# Fitting a two-helix minibinder to an ArsR family regulator

The surface this binder covers is mostly helical: a stretch near the target's N-terminus, a second stretch near its C-terminus, and a few loop residues. It mixes hydrophobic side chains with charged and polar ones. The target is an ArsR family transcriptional regulator from Chloroflexota, possibly just one domain of it, and the binder has 63 residues.

Target sequence: MEDVVNIVRALSADTRLRMLKLLRGRDMSSVDLQQLLHVPRQTVSYHLSVLQTGGLVRSRREGRRFVYAAAMPAVADTEGKFERFLANTLQDVR

Starting design: MSEEDRELKELKNELNELMFELERKEEYAIEQGASEEEIERILGKIFAELLKVVIKIKKVLRQ

Predicted structure:
């Protein structure tokens, strides 16, 4: 349940969807995202933290800075979670 | 605005509407003294709908 809420929150903002589209193209630093999105550094940091909590972005160190990558599970894995969720939650499935 | 951007925006709005409904139904069920099992059943149906929208968004983003 909590994992679903975190994913939904992460996907519930236009800015975060734009960040995911940018990261679809290549991995980026927070400075890259700040420049492309024209938002303050603190705003980028906040959005990255929300995306990380939702499991949609991961970070790695490259030299002295962090680089962020899209970390969205494969569509099949999401569908498998959905099937298990329905089986456990909805009585009509049993 | 691209067609992809419009679709993502509509799906995001659907997520927000479902989250609002989830919060409203949880509040109402608590006020009515629903058991934890009843609350989980009610919220579980909305979570299923949320996951369907999440899947659609991931397909549009194509990761």
């Amino acid at each position: 349940m909590e994992d679903v809420v975190n994913i939904v929150r992460a996907l519930s903002a236009d800015t975060r969807l734009r960040m995911l589209k940018l990261l679809r193209g290549r991995d980026m630093s927070s400075v890259d995202l700040q420049q492309l999105l024209h938002v303050p550094r603190q705003t980028v940091s906040y959005h990255l933290s929300v995306l990380q909590t939702g499991g949609l972005v991961r970070s790695r160190r490259e030299g002295r800075r962090f680089v962020y990558a899209a970390a969205m599970p494969a569509v099949a894995d999401t569908e498998g979670k959905f099937e298990r969720f329905l089986a456990n939650t909805l009585q009509d499935v049993r | 605005m691209s067609e992809e951007d419009r679709e993502l925006k509509e799906l995001k709005n659907e997520l927000n509407e479902l989250m609002f409904e989830l919060e409203r139904k949880e509040e109402y069920a608590i006020e009515q003294g629903a058991s934890e099992e009843e609350i989980e059943r009610i919220l579980g149906k909305i979570f299923a709908e949320l996951l369907k929208v999440v899947i659609k968004i991931k397909k549009v983003l194509r990761q």

Every structure and every change in binding described here comes from computation, not measurement. Each trial makes substitutions in the current lead, the best design so far, and is compared with it.

## Trial 1: Met19Phe + Gly44Ala + Lys58Leu + Arg62Leu

Problem: True or false: the Met19Phe + Gly44Ala + Lys58Leu + Arg62Leu variant binds less tightly than the starting design.

Solution: False; it is predicted to bind more tightly, and becomes the current lead. On helix 1, Phe19 rests on target Val8, as methionine did. On helix 2, Ala44 grazes target Leu86, where glycine grazed Phe85. Leu58 gives up lysine's contact with target Met72 and packs against Thr78 instead of hydrogen bonding to it, while Leu62 reaches Met72, where arginine had no lasting partner. The added hydrophobic character may help, but no single substitution can take the credit.

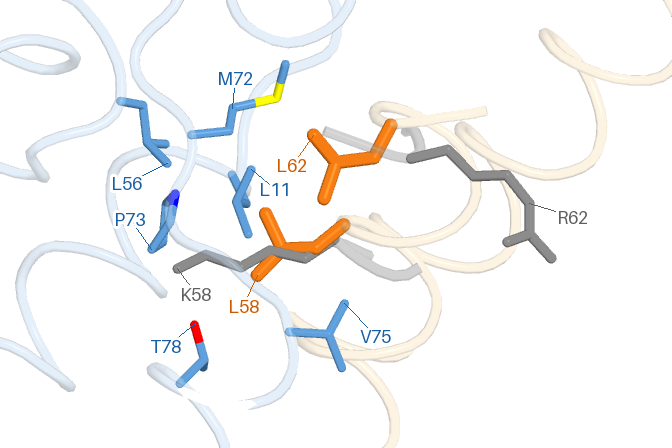
Lys58Leu and Arg62Leu near target Met72 and Thr78, with old side chains in gray, new ones in orange and target residues in blue. The close-ups each come from a single predicted structure, whose polar contacts are dashed; the text goes by what most predictions agree on, which may be fewer bonds.

## Trial 2: Leu22Phe

Problem: How would you describe the impact of Leu22Phe on binding?

Solution: Positive, the prediction says, and Phe22 is carried forward. This helix 1 position goes from no stable contact to a light touch on target Met1. Elsewhere, binder Phe19 gains target Arg9, and binder Leu51 gains Val4 and Phe85. The ring may help mainly by settling its neighbors.

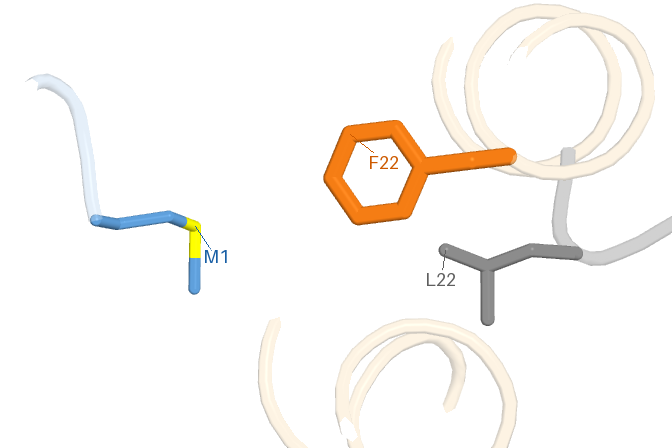
Leu22Phe beside target Met1.

## Trial 3: Val54Thr

Problem: Does Val54Thr compromise recognition of the target?

Solution: Yes, predicted recognition suffers, so valine stays. From helix 2, Val54 packs against target Ile7 and Leu11, whereas threonine only skims these, Val8 and Phe82. The two side chains have similar shapes, so the likely cost is placing a hydroxyl in hydrophobic surroundings.

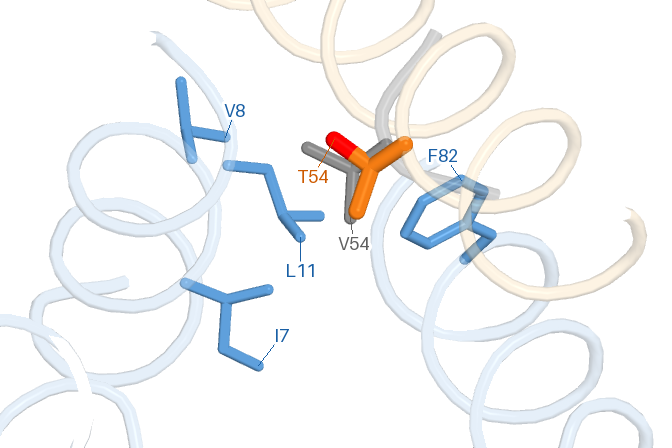
Val54Thr among target Ile7, Val8, Leu11 and Phe82.

## Trial 4: Lys12Ile + Leu15Ile + Ala44Leu + Val54Tyr

Problem: How would binding shift if the binder took on Lys12Ile + Leu15Ile + Ala44Leu + Val54Tyr?

Solution: It is predicted to weaken, and the set is dropped. On helix 1, Ile12 cannot keep lysine's salt bridge to target Asp14, and Ile15 loses leucine's hold on Val8 and Leu11. On helix 2, Leu44 presses more closely on target Thr89 and Leu90, while Tyr54 leaves Ile7 and hydrogen bonds to Ser12. Binder Asn16 loses its own bonds to that serine. The losses apparently outweigh the gains, though the blame cannot be divided.

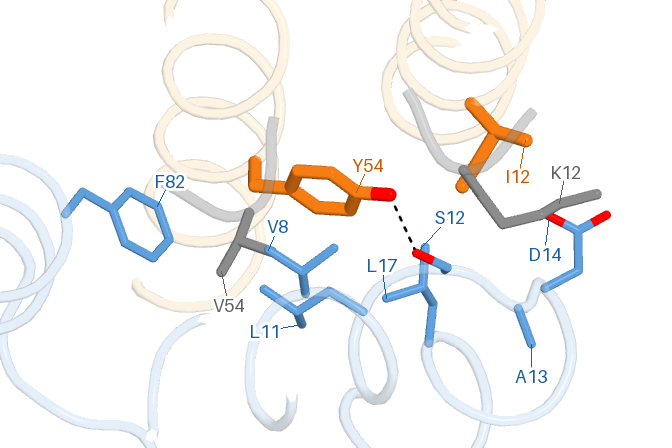
Val54Tyr and Lys12Ile around target Leu11, Ser12 and Asp14.

## Trial 5: Lys9Met

Problem: If Lys9Met went into the binder, would the complex be more or less stable?

Solution: About equally stable in the model, so the current lead stands. Lys9, on helix 1, forms a salt bridge with target Asp14, which methionine merely brushes. The bridge may be dispensable because binder Lys12 pairs with the same aspartate.

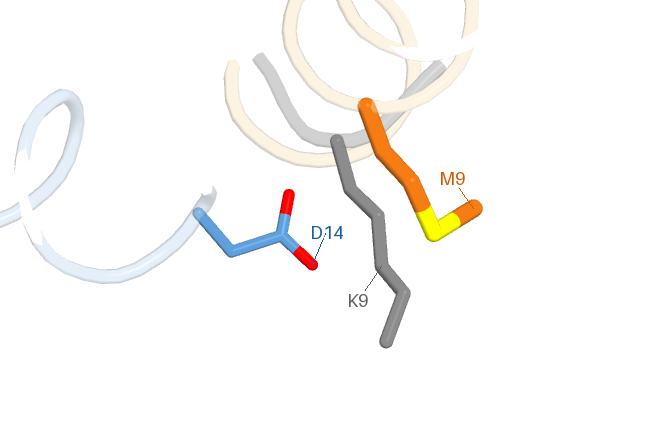
Lys9Met next to target Asp14.

## Trial 6: Leu61Tyr

Problem: True or false: the Leu61Tyr variant binds less tightly than the current lead.

Solution: True; predicted binding is far weaker, and leucine stays. Near the end of helix 2, Leu61 lies against target Leu20 and Met72, and its backbone hydrogen bonds to Arg24. Tyrosine keeps the packing and bonds to the backbone of target Leu17, but the Arg24 bond goes. Helix 1 also loses contacts with target Ser12, Asp14 and Lys21, suggesting that the larger ring nudges the binder out of position.

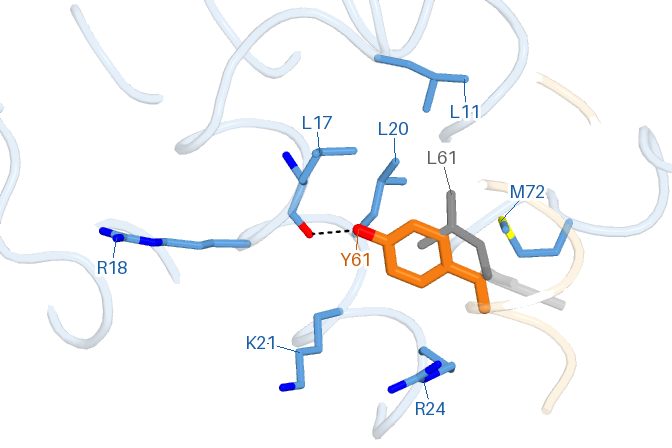
Leu61Tyr among target Leu17, Leu20, Arg24 and Met72.

## Trial 7: Phe47Thr

Problem: How would you describe the impact of Phe47Thr on binding?

Solution: Positive, as modelled, and this variant becomes the current lead. On helix 2, threonine keeps phenylalanine's contacts with target Val4 and Phe85 but releases Met1. Binder Phe22 and Glu40 now pack against that methionine, and binder Arg41 reaches target Asp92, although binder Ile55 loses Phe82. Removing the bulky ring plausibly lets the surrounding residues fit better.

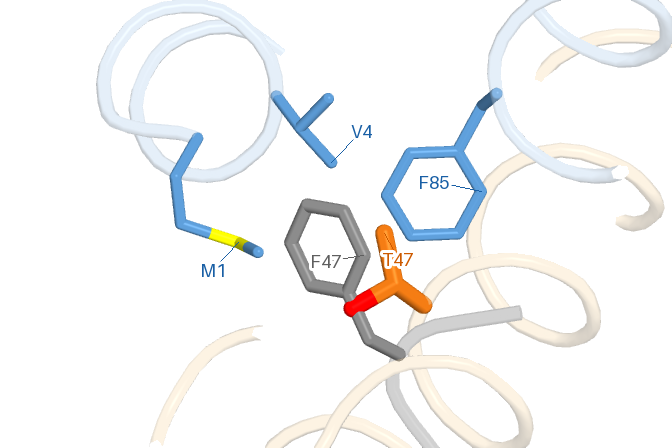
Phe47Thr with target Met1, Val4 and Phe85.

## Trial 8: Leu15Val

Problem: Does Leu15Val compromise recognition of the target?

Solution: Yes, recognition is predicted to decline, so leucine remains. Leu15 spans target Val8 and Leu11 from helix 1. Valine touches Val8 and Ser12 but misses Leu11, and binder Asn16 loses a hydrogen bond to Ser12. Like isoleucine in trial 4, valine branches close to the backbone, a shape that seems unable to match leucine's reach.

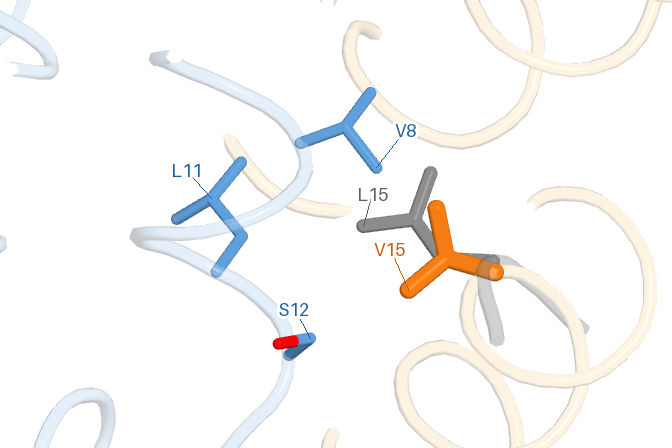
Leu15Val facing target Val8, Leu11 and Ser12.

## Trial 9: Lys12His + Phe19Glu + Leu50Val + Leu51Phe

Problem: How would binding shift with Lys12His + Phe19Glu + Leu50Val + Leu51Phe?

Solution: The prediction is that it weakens, and none is kept. On helix 1, His12 trades the salt bridge with target Asp14 for hydrogen bonds to the target backbone, and Glu19 abandons phenylalanine's contacts with Val5, Val8 and Arg9. On helix 2, Val50 loosens against target Val8, while Phe51 adds Val8, Phe85 and Leu86. Binder Leu15 also slips off Val8 and Leu11. Disrupted hydrophobic packing is a plausible shared cause.

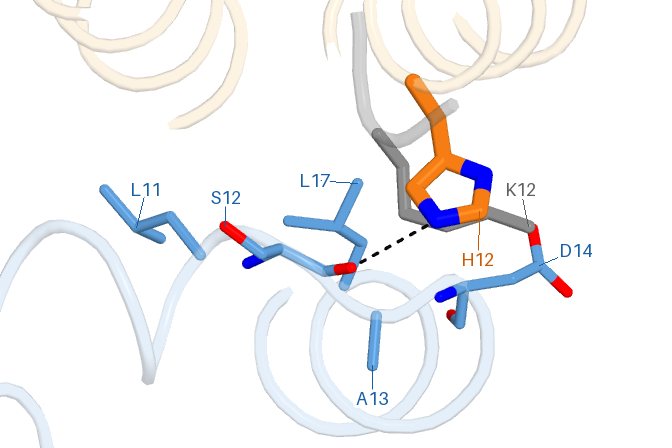
Lys12His near target Ser12, Ala13 and Asp14.

## Trial 10: Glu4Ser + Lys12Arg + Ala44Val + Ile55Phe

Problem: With Glu4Ser + Lys12Arg + Ala44Val + Ile55Phe, would the complex be more or less stable?

Solution: Much less stable by prediction, so the current lead holds. On helix 1, Ser4 replaces glutamate's salt bridges to target Lys21 and Arg24 with a hydrogen bond to Lys21, while Arg12 keeps lysine's partners. On helix 2, Val44 shifts from target Phe85 to Leu90, and Phe55 leaves Thr78 for Ala76 and Phe82. Lost charge pairing and added bulk are both suspects.

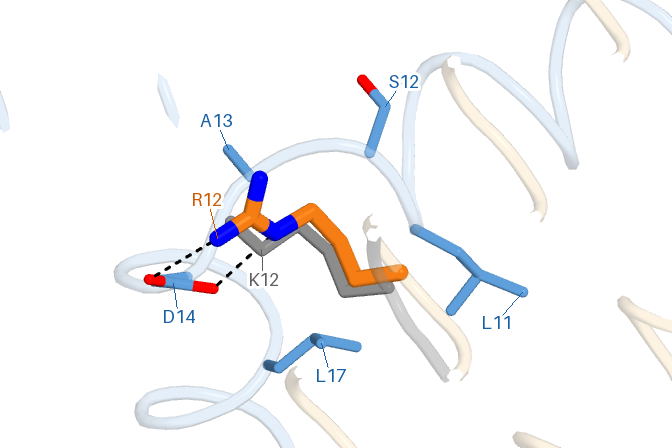
Lys12Arg beside target Ser12, Asp14 and Leu17.

## Trial 11: Leu58Pro

Problem: True or false: the Leu58Pro variant binds less tightly than the current lead.

Solution: True; it is expected to bind far less tightly and is set aside. Leu58 sits against target Met72 and Thr78, but with proline the binder cannot be placed reliably, so its contacts are unknown. Proline lacks the backbone NH that a helix needs and probably distorts helix 2.

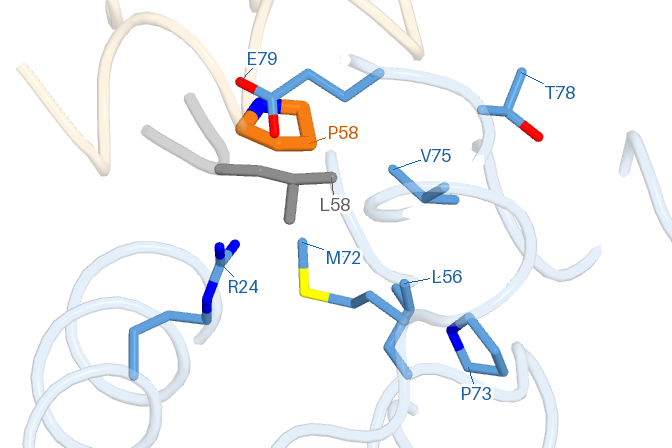
Leu58Pro with target Met72, Val75 and Thr78.

## Trial 12: Arg41Ala

Problem: How would you describe the impact of Arg41Ala on binding?

Solution: Negligible in the prediction, and arginine is retained. Arg41, early in helix 2, leans on target Asp92 without forming a salt bridge, and alanine hardly reaches it. This peripheral contact seems to contribute little.

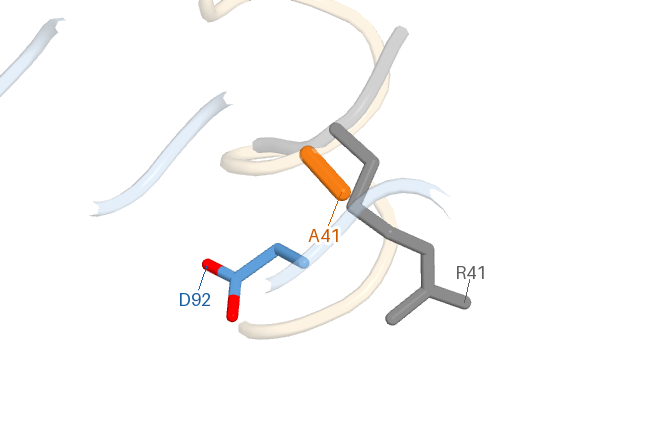
Arg41Ala opposite target Asp92.

## Trial 13: Leu61Pro

Problem: Does Leu61Pro compromise recognition of the target?

Solution: Yes, severely in the model, and Leu61 stays. Proline keeps none of leucine's contacts with target Leu20, Met72 and Arg24. On helix 1, binder Glu4 loses its salt bridges and binder Leu8 comes off target Lys21. As with tyrosine, the damage spreads, suggesting that a well-fitted leucine anchors this end of the binder.

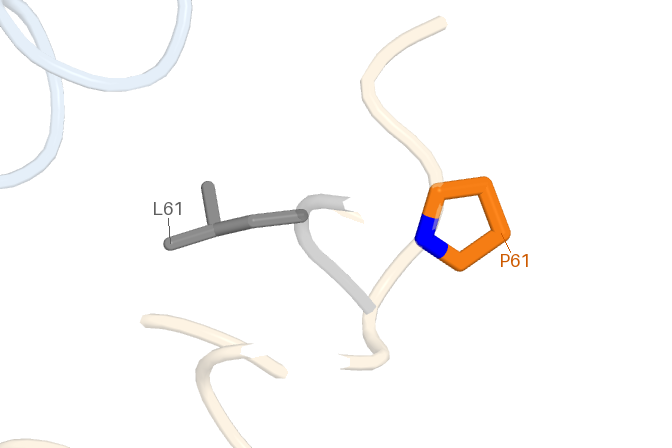
Leu61Pro with the old binder laid onto the new pose, and no target residue close enough to draw.

## Trial 14: Leu50Ile

Problem: How would binding shift if the binder took on Leu50Ile?

Solution: It is expected to weaken, so leucine is kept. From helix 2, Leu50 packs against target Val8, which isoleucine only grazes, like valine in trial 9. Binder Phe19 also loses target Arg9, and binder Phe22 loses Val5. Branching near the backbone appears to fit poorly here, even with size unchanged.

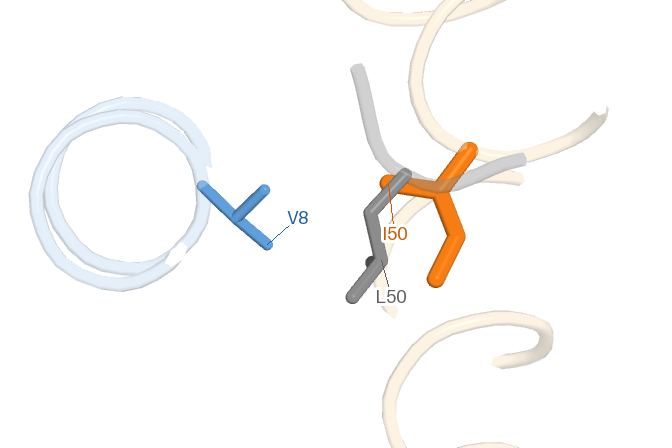
Leu50Ile next to target Val8.

## Trial 15: Leu62Phe

Problem: If Leu62Phe went into the binder, would the complex be more or less stable?

Solution: Predicted stability is about the same, and the current lead is unchanged. At the tip of helix 2, Leu62 by now only brushes target Met72, Pro73 and Val75. Phenylalanine packs against Ala70, Met72 and Val93, but binder Asn16, Arg41 and Thr47 each give up contact with the target. Gains and losses may cancel.

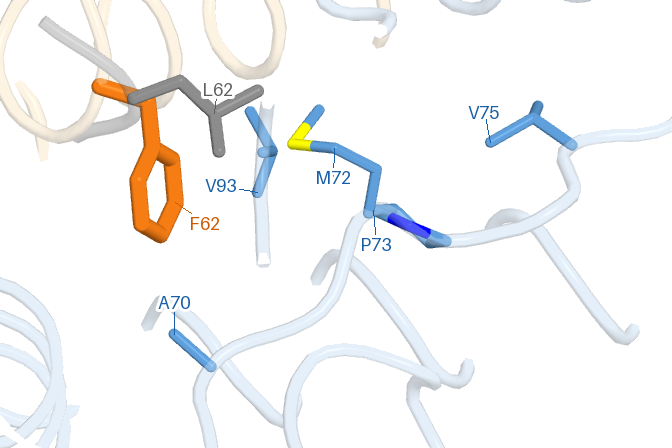
Leu62Phe near target Ala70, Met72 and Val93.

## Trial 16: Asn16His + Glu23Asp + Ala48Met + Leu58Tyr

Problem: True or false: the Asn16His + Glu23Asp + Ala48Met + Leu58Tyr variant binds less tightly than the current lead.

Solution: True; computed binding is much weaker, and the set is discarded. On helix 1, His16 loses asparagine's hydrogen bonds to target Ser12, and Asp23 loses a faint touch on Arg9. On helix 2, Met48 moves from target Phe82 to Leu90, and Tyr58 from Met72 and Thr78 to Leu56 and Val75. The larger side chains may not fit the original sites, though none is tested alone.

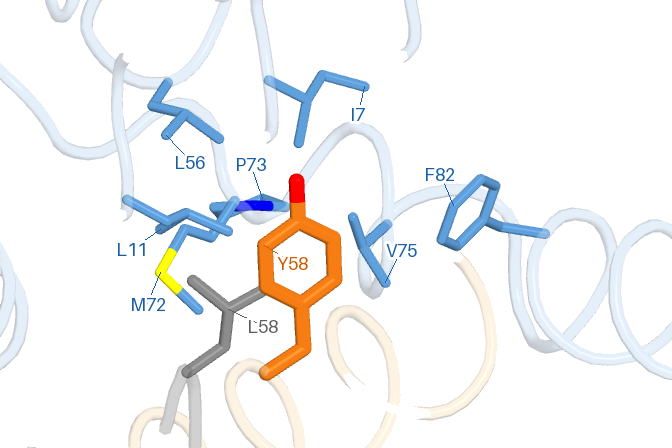
Leu58Tyr among target Leu56, Met72 and Val75.

## Trial 17: Leu62Glu

Problem: How would you describe the impact of Leu62Glu on binding?

Solution: Negligible, according to the prediction, so leucine stays. Glutamate replaces leucine's light contacts with packing on target Val75 and a hydrogen bond to its backbone. With aliphatic, aromatic and acidic side chains all faring alike, this helix tip is probably exposed enough to be permissive.

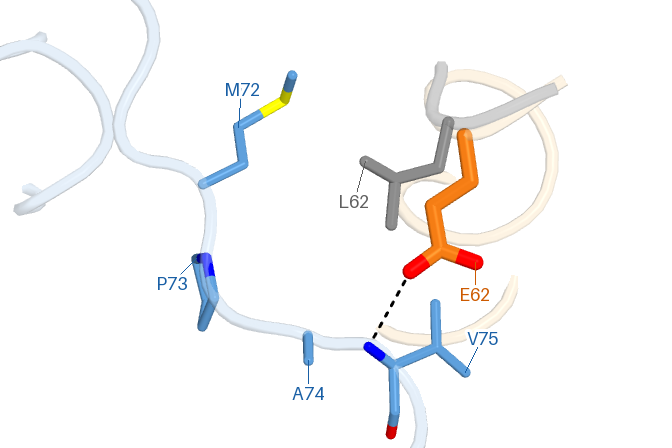
Leu62Glu beside target Met72, Pro73 and Val75.

## Trial 18: Glu40Tyr + Leu51Phe + Leu58Ser + Leu61Trp

Problem: Does Glu40Tyr + Leu51Phe + Leu58Ser + Leu61Trp compromise recognition of the target?

Solution: Yes, predicted recognition falls sharply, and nothing is kept. All four lie on helix 2, where Glu40 touches target Met1, Leu51 meets Val4 and Phe82, Leu58 meets Met72 and Thr78, and Leu61 meets Leu20, Arg24 and Met72. The variant has no dependable pose from which to read new contacts. Trial 6 makes the bulky Trp61 a suspect, but any of the four could contribute.

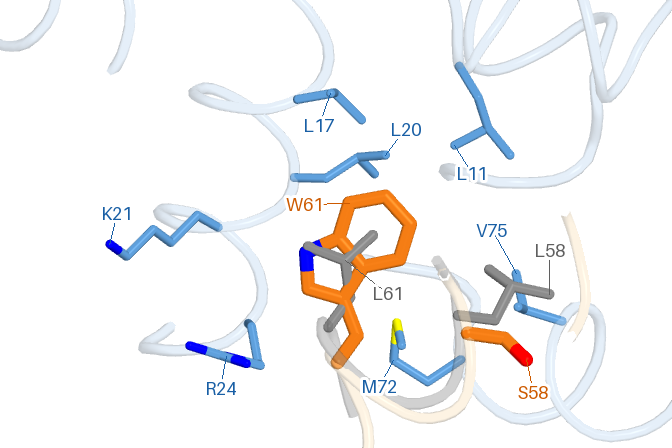
Leu61Trp and Leu58Ser with target Leu20, Arg24 and Met72.

## Trial 19: Glu17Arg

Problem: How would binding shift if the binder took on Glu17Arg?

Solution: It is not predicted to shift appreciably, so glutamate remains. Neither side chain makes lasting contact with the target from this helix 1 position, which probably explains why reversing the charge matters so little.

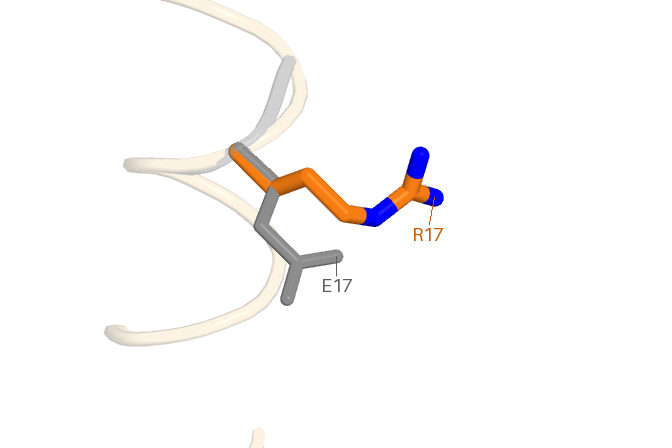
Glu17Arg, with no target residue near enough to draw.

## The final design

The best design comes from trial 7 and carries Met19Phe + Leu22Phe + Gly44Ala + Phe47Thr + Lys58Leu + Arg62Leu. It is predicted to bind far better than the starting design, and its interface is modelled with confidence.

Final sequence: MSEEDRELKELKNELNELFFEFERKEEYAIEQGASEEEIERILAKITAELLKVVIKILKVLLQ

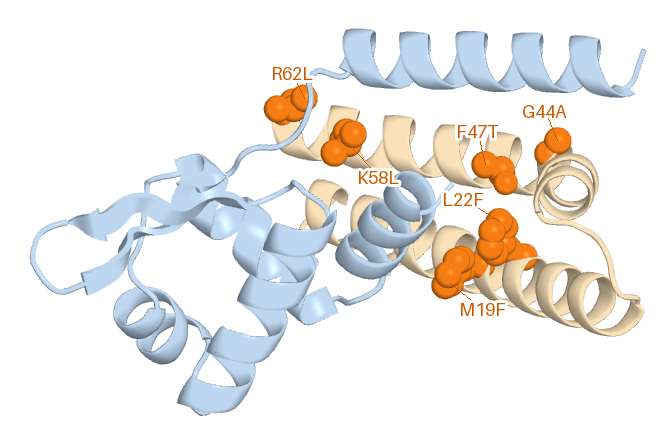
The whole final complex, with the target in pale blue, the binder in pale orange and the side chains that differ from the start as orange spheres.

## What this target wants from a binder

The predictions favor a closely fitted aliphatic center. Binder positions 15 and 50 prefer leucine and position 54 prefers valine, together covering target Ile7, Val8 and Leu11. Leu61 appears to anchor one end at target Leu20, Arg24 and Met72, with Leu58 alongside. Toward the target's N-terminus, phenylalanine is favored at binder position 22 and the smaller threonine at 47.

The best design also places Phe19 on target Val5 and Val8, and Ala48 and Leu51 on Phe82. Its polar contacts pair binder Glu4 with target Lys21 and Arg24, Lys12 with Asp14, and Asn16 with Ser12. These residues are sensible to keep, although no trial isolates them. Binder positions 9, 17, 41 and 62 look more forgiving.

The predictions argue against proline at 58 or 61, a large ring at 61, a hydroxyl at 54, and side chains that branch near the backbone at 15 or 50. Against this surface, they favor the side chain that fits without displacing its neighbors.